# Side chains at a nanobody interface with a DUF2288 protein

A tyrosine projects from a helix of the target, a DUF2288 domain-containing protein, beside a patch of valines and alanines. The binder is a nanobody (VHH) whose three variable loops, CDR1 to CDR3, face this site. Every structure and binding effect described here is computed, not measured.

Target sequence: MTDQTSTLYAKLLGETAQISWQELQPYFARGALLQVSAALDLVEAAQALAEDDRTKVAAWLGSGDLAKVDEARAEDFLARDPQLWAVVVAPWVLIQERGARTSSN

Starting nanobody: EVQLVESGGGVVQPGGSLRLSCAASGSISTMNILHWYRQAAGIERELIATIASSGYTDYVDSVKGRFTISRDNSENTMYLQMNSLRAEDTGLYYCAALRMGGGKSSTYWGQGTLVTVSS

A model of the two together, with the target as the first chain:
């Protein structure tokens, strides 16, 4: 790993944050939201996008671990207002739901 | 806490130009995304231009080719250059900023500056 790659991961990690669905709605409207499954590290997904790692991104799109947020998901987020984490990798805002398993309680 | 103040609005004829400024009370280099929004009478506020910390820019179709978003981190100021203005561009223009870090997100809004394009 180059020194620049290590710095990028740390930068992206420092830029992750909790964010409400209300704040994310403008980005949904532009088609800019990518959902990252609970199986992935949000920052690893962000780094792969920032580095244009087409192999990883294609694999995750194929498995569904990375996906654009659609209307059904947006309606679900609006209704449940779950805890979401996000990081910006332009043109995308990557989001990941934490505590998505509230039904397991 | 960051405050945003817009300036540069005014009355202009169709085809004219204006440059809006958005001055921040704090560093804009820490903002992940900077935006311009506009609000015409009776319509919900619309996001029209975006500039990310990376320098990536994006625009809604209605302003592409006519408006340019830019920033000057050393002056803590964001700009919107508006060319070829049309009557439908009339509205209140707001700057906004999203900062994410330390586990928190914050959205900051300006108070707006009025742009009137009168024929």
């Amino acid at each position: 790993m180059t020194d620049q790659t290590s710095t990028l991961y740390a930068k992206l990690l420092g830029e992750t944050a909790q964010i409400s669905w209300q704040e994310l709605q403008p980005y949904f409207a532009r088609g800019a939201l990518l959902q990252v499954s609970a199986a992935l590290d949000l920052v690893e997904a962000a780094q792969a996008l920032a580095e244009d790692d087409r192999t990883k991104v294609a694999a995750w799109l194929g498995s569904g671990d990375l996906a654009k947020v659609d209307e059904a998901r947006a309606e679900d987020f609006l209704a449940r207002d779950p805890q979401l984490w996000a990081v910006v990798v332009a043109p995308w805002v990557l989001i990941q739901e934490r505590g998505a398993r509230t039904s397991s309680n | 806490e960051v405050q945003l103040v817009e300036s540069g609005g005014g009355v202009v004829q169709p085809g004219g130009s204006l440059r809006l400024s958005c001055a921040a009370s704090g560093s804009i280099s820490t903002m992940n995304i900077l935006h311009w929004y506009r609000q015409a009478a009776g319509i919900e506020r619309e996001l029209i231009a975006t500039i990310a910390s990376s320098g990536y820019t994006d625009y809604v179709d209605s302003v592409k080719g006519r408006f340019t978003i830019s920033r000057d981190n050393s002056e803590n100021t964001m700009y919107l250059q508006m060319n070829s203005l049309r009557a439908e561009d009339t509205g209140l223009y707001y700057c906004a900023a999203l900062r994410m870090g330390g586990g928190k997100s914050s959205t900051y809004w300006g108070q707006g500056t009025l742009v009137t394009v009168s024929s």

Numbering runs sequentially along each chain and follows no antibody scheme. Each candidate is made from the running best and compared with it.

## 1. I33V and D58Y

The binder's Ile33 in CDR1 rests against target Tyr27 and Val88, while Asp58 in CDR2 forms a salt bridge with target Arg30. Will the target be bound less tightly after I33V and D58Y?

Yes, less tightly by prediction, so the start remains the running best. No reliable pose emerges. A shorter hydrophobic side chain or the lost negative charge could each be responsible.

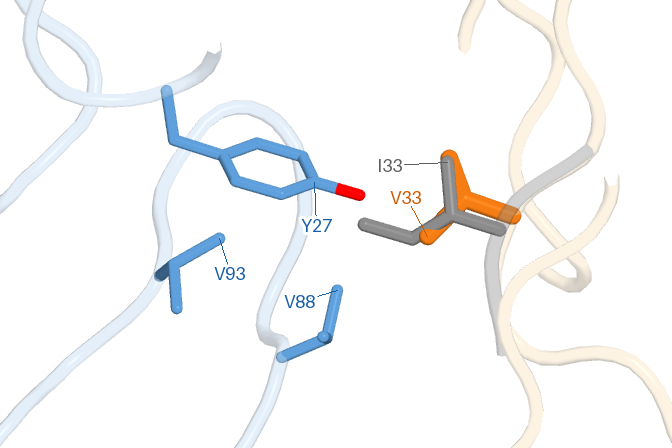
I33V beside target Tyr27, Val88 and Val93, with the old side chain gray, the new one orange and target residues blue. The close-ups each come from a single predicted structure, whose polar contacts are dashed; the text goes by what most predictions agree on, which may be fewer bonds.

## 2. S54N

Ser54 in CDR2 only grazes target Ala90. Can S54N be regarded as beneficial for engaging the target?

Yes, it is predicted to be beneficial and is carried forward. Asn54 hydrogen bonds to the backbone of target Ala90, probably because its longer side chain spans a gap that serine cannot.

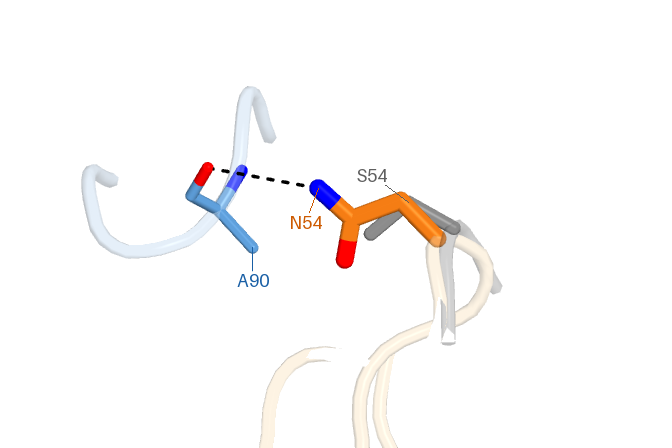
S54N beside target Ala90.

## 3. S105K

Ser105 in CDR3 hydrogen bonds to the backbone of target Gln18 through both backbone and side chain. It also touches target Ile19 and hydrogen bonds to Glu23. Would S105K disrupt binding?

Yes, predicted binding is severely disrupted, and serine stays. The model cannot place this candidate with confidence. Lysine presumably cannot reproduce the short-range bonds of a small hydroxyl group.

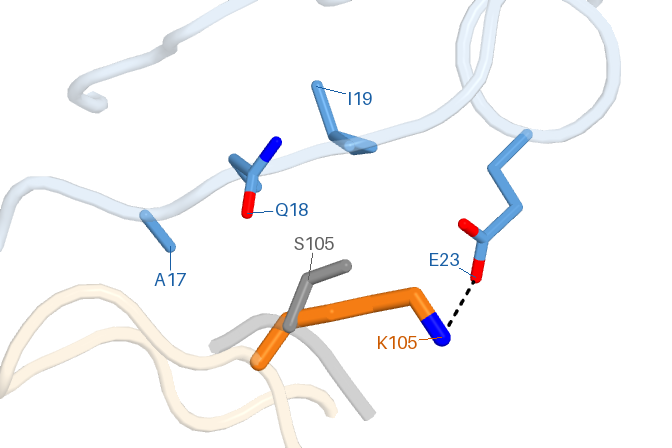
S105K among target Ala17, Gln18, Ile19 and Glu23.

## 4. I33M and G103N

The binder's Ile33 lies against target Tyr27 and Val88, and Gly103 in CDR3 bonds backbone to backbone with target Thr16 and Gln18. If only improved binding is worth the budget, do I33M and G103N qualify?

They qualify: computed binding goes up, and both enter the running best. Met33 keeps isoleucine's partners. Asn103 retains the Gln18 bond and reaches target Trp85, although the Thr16 bond disappears, as does one between binder Gly102 and target Gly14. The Trp85 contact may help, but neither replacement can be credited alone.

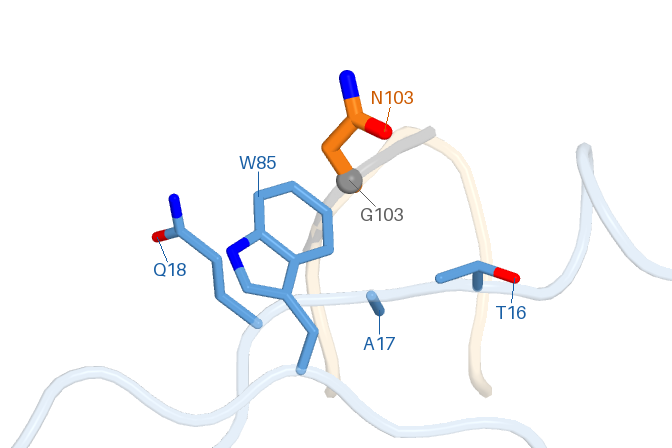
G103N near target Thr16, Ala17, Gln18 and Trp85.

## 5. N54I

In the model of this running best, the binder's Asn54 merely brushes target Ala90. If N54I were made, would binding suffer?

Yes, it is expected to suffer greatly, so asparagine stays. Ile54 settles against target Ala90, binder Leu47 meets target Pro26, and binder Gly102 regains its bond to target Gly14. These gains do not explain the loss. One possibility is that isoleucine's side chain cannot hydrogen bond to the nearby target backbone.

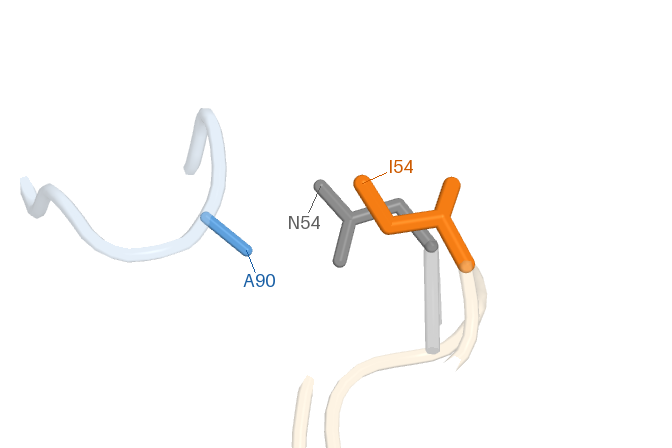
N54I beside target Ala90.

## 6. M100F and N103H

In CDR3, Met100 contacts target Ala17 and Ala86, while Asn103 engages target Gln18 and Trp85. Will the target be bound less tightly after M100F and N103H?

Yes, far less tightly in the prediction, and neither is kept. His103 preserves asparagine's contacts, and Phe100 adds target Glu15, Ile19, Val87 and Val88. Elsewhere, target Arg30 trades binder Tyr59 and Val60 for Leu47. The rigid phenyl ring may be crowding the site.

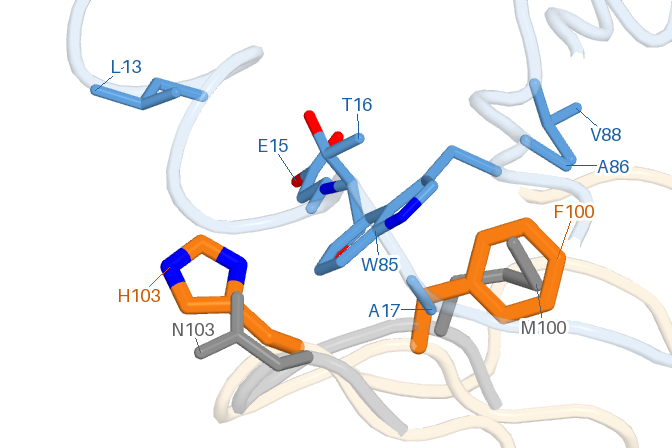
M100F and N103H with target residues including Glu15, Ala17, Trp85, Ala86 and Val88.

## 7. S105K

In the current running best, the binder's Ser105 bonds to target Gln18 and Glu23 and touches Ile19. Can S105K be regarded as beneficial in this setting?

No, it is predicted to be highly detrimental and is dropped. Lys105 touches target Ile19 and forms a salt bridge with Glu23, but the Gln18 bonds vanish and binder Leu98 leaves target Tyr27. The charge pair apparently cannot make up for the lost backbone pairing.

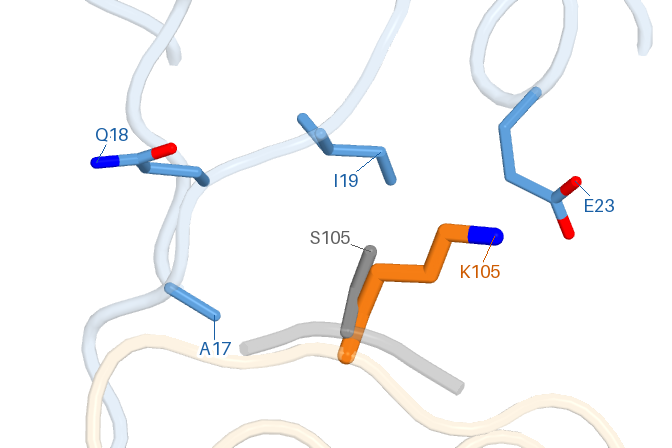
S105K near target Ala17, Gln18, Ile19 and Glu23.

## 8. M100F and N103G

The binder's Met100 sits on target Ala17 and Ala86, and its Asn103 meets target Gln18 and Trp85. Would M100F with N103G disrupt binding?

Yes, modelled binding is badly disrupted, and the running best stands. Gly103 holds the Gln18 bond but loses Trp85, while Phe100 again spreads onto target Glu15, Ile19, Val87 and Val88. Phenylalanine is common to this candidate and candidate 6, making it the likely cause, though both also remove Asn103.

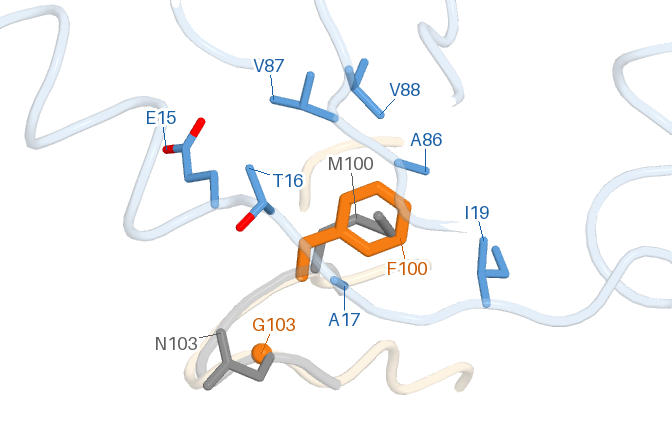
M100F and N103G with target residues including Glu15, Ala17, Ile19, Ala86 and Val88.

## 9. Y56E and L98I

Tyr56 in CDR2 covers target Ala90 and Pro91, and Leu98 in CDR3 leans on target Tyr27. On a budget reserved for better binders, does Y56E with L98I qualify?

It doesn't: predicted binding falls sharply, and both are discarded. There is no dependable pose to inspect. Glutamate is probably a poor substitute for an aromatic ring against proline, and isoleucine's branch near the backbone may also fit badly.

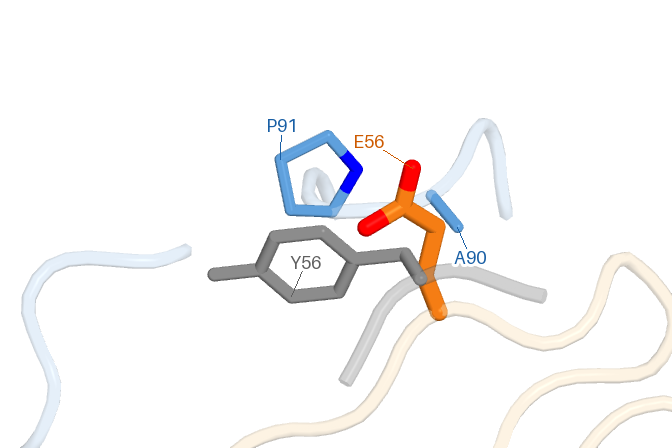
Y56E beside target Ala90 and Pro91.

## 10. M100L and G101A

In CDR3, Met100 contacts target Ala17 and Ala86, while Gly101 skims target Gly14, Glu15 and Ala17. If M100L and G101A were made, would binding suffer?

No, it is predicted to improve, and this candidate becomes the running best. Leu100 keeps methionine's contacts and adds target Val87, whereas Ala101 only brushes target Gly14 and Ala17. Leucine may fit the hydrophobic patch more snugly and alanine may stiffen the loop, but their effects cannot be separated.

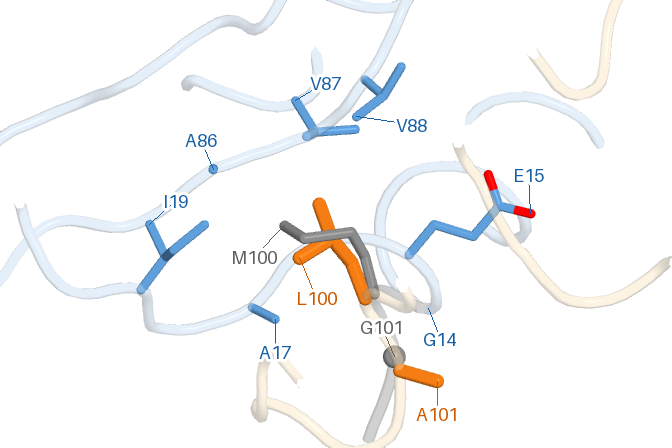
M100L and G101A with target residues including Gly14, Ala17, Ala86 and Val87.

## 11. A52L and S106D

Ala52 in CDR2 has only faint contact with target Ala90, as Ser106 in CDR3 has with target Glu23. Will the target be bound less tightly after A52L and S106D?

Yes, much less tightly as computed, so neither is adopted. The pose is uncertain. Leucine may lack room, and aspartate may be repelled by the target's glutamate.

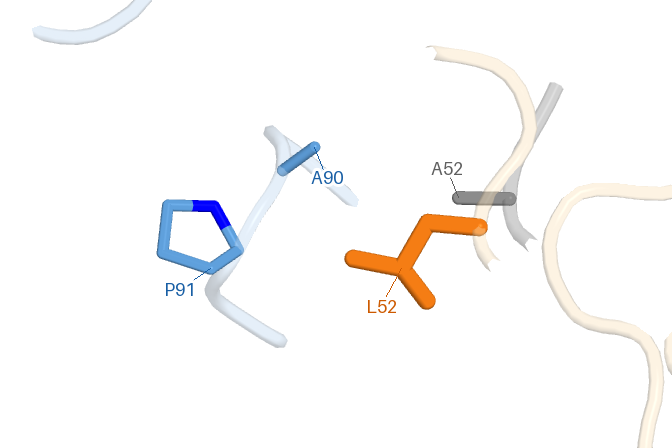
A52L near target Ala90 and Pro91.

## 12. N32G

Asn32 in CDR1 rests on target Val88. Can N32G be regarded as beneficial for engaging the target?

No, it is strongly detrimental in the prediction, and asparagine stays. Gly32 hardly reaches target Val88. Removing the side chain likely costs packing and may loosen the loop.

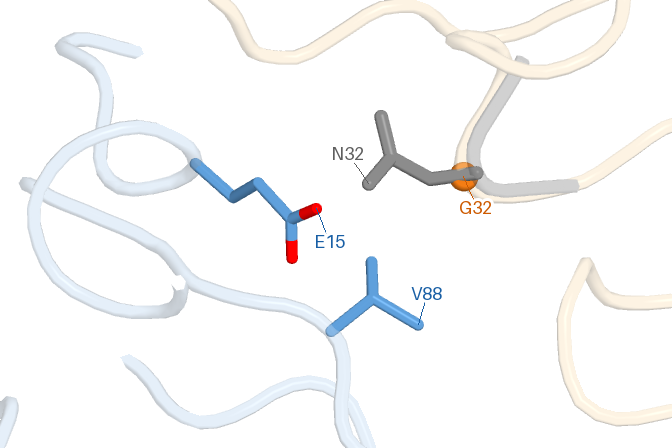
N32G near target Glu15 and Val88.

## 13. N54Y and N103L

The binder's Asn54 here hydrogen bonds to the backbone of target Ala90, and its Asn103 engages target Gln18 and Trp85. Would N54Y with N103L disrupt binding?

Yes, a large disruption is predicted, and both asparagines remain. Leu103 keeps the same partners, while Tyr54 gives up Ala90 to touch and hydrogen bond with target Lys11. Losing Asn54 is the likelier cause, given candidate 5, though leucine may contribute.

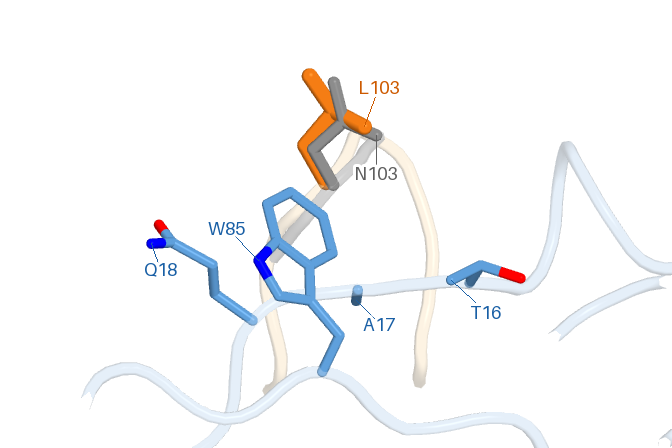
N103L near target Thr16, Ala17, Gln18 and Trp85.

## 14. M33L

The binder's Met33 lies against target Tyr27 and Val88. With a budget only for improvements, does M33L qualify?

It doesn't: computed binding is about level, so methionine stays. Leu33 touches the same residues, suggesting that either hydrophobic side chain covers this surface adequately.

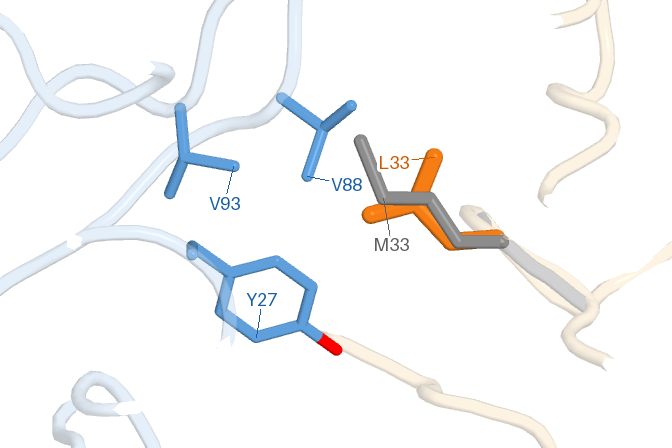
M33L beside target Tyr27, Val88 and Val93.

## 15. S105L

The binder's Ser105 hydrogen bonds with target Gln18 and Glu23 and sits against Ile19. If S105L were made, would binding suffer?

Yes, predicted binding would suffer heavily, and serine is retained. No trustworthy pose results. Like lysine, leucine is bulkier than serine and lacks its hydroxyl, which probably rules out the same close fit.

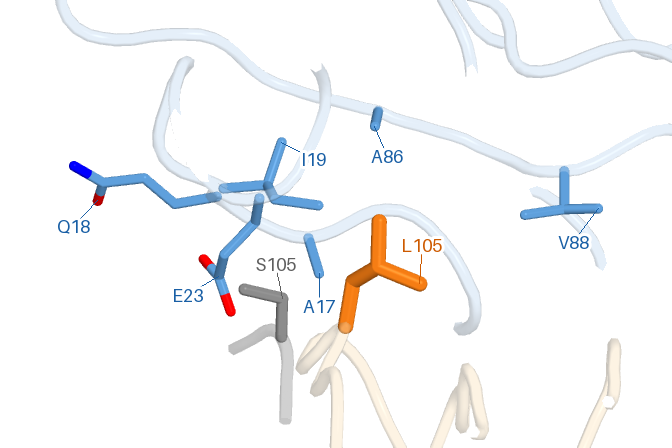
S105L with target residues including Gln18, Ile19 and Glu23.

## 16. L98K and L100I

In CDR3, Leu98 touches target Tyr27, and Leu100 contacts target Ala17, Ala86 and Val87. Will the target be bound less tightly after L98K and L100I?

Yes, the predicted hold is far weaker, and the running best is unchanged. The new contacts cannot be assigned reliably. Lysine may bury a charge among nonpolar groups, and isoleucine may not match leucine's shape.

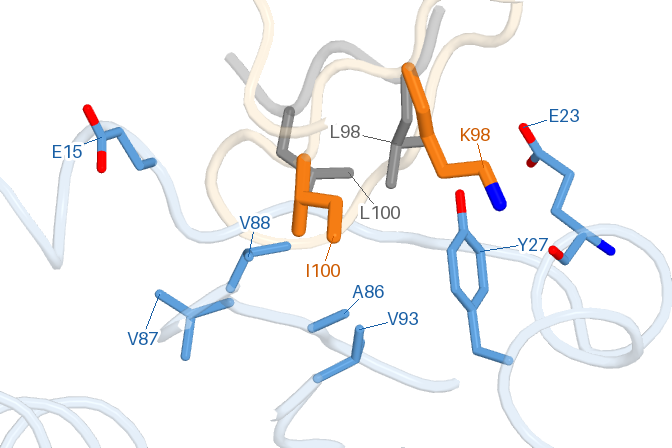
L100I and L98K laid onto the earlier design's pose, with target residues including Glu23, Tyr27, Ala86 and Val87.

## The overall best

Candidate 10 is the overall best, carrying I33M, S54N, M100L, G101A and G103N. It is predicted to bind far better than the start, and its interface is modelled with confidence.

Final nanobody: EVQLVESGGGVVQPGGSLRLSCAASGSISTMNMLHWYRQAAGIERELIATIASNGYTDYVDSVKGRFTISRDNSENTMYLQMNSLRAEDTGLYYCAALRLAGNKSSTYWGQGTLVTVSS

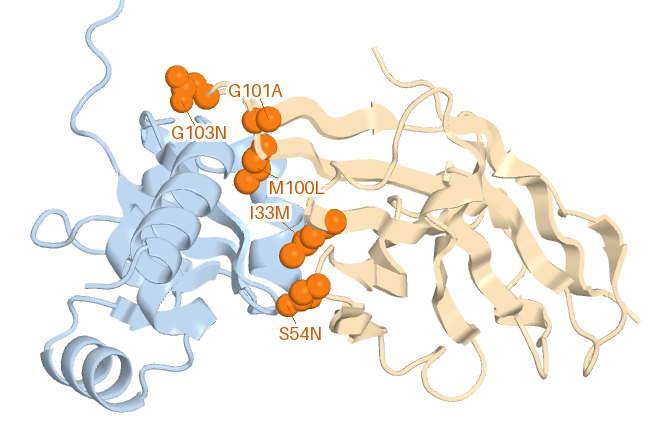
The final complex, with the target pale blue, the binder pale orange and side chains that differ from the start as orange spheres.

## What does this target want from a binder?

The predictions favor moderately sized hydrophobic side chains at the center: methionine or leucine at binder position 33 and leucine at 98 against target Tyr27, with leucine at 100 on target Ala17, Ala86 and Val87. Binder Asn32 covers target Val88, and binder Tyr56 lays its ring on target Ala90 and Pro91.

Around this core, they favor compact polar residues. Binder Asn54 can reach the backbone of target Ala90, while binder Asn103 and Ser105 pair with that of target Gln18. The final model also bonds binder His35 to target Tyr27, Asp58 to target Arg30 and Thr107 to target Glu23, though no candidate tests these alone.

The predictions argue most directly against lysine or leucine at binder position 105, isoleucine at 54 and glycine at 32. Paired replacements also caution against an aromatic ring at 100, added bulk at 52, and new charges at 56, 98 or 106. Extra contacts or a new salt bridge do not by themselves improve predicted binding, and close fit with intact backbone pairing at target Gln18 appears to matter more.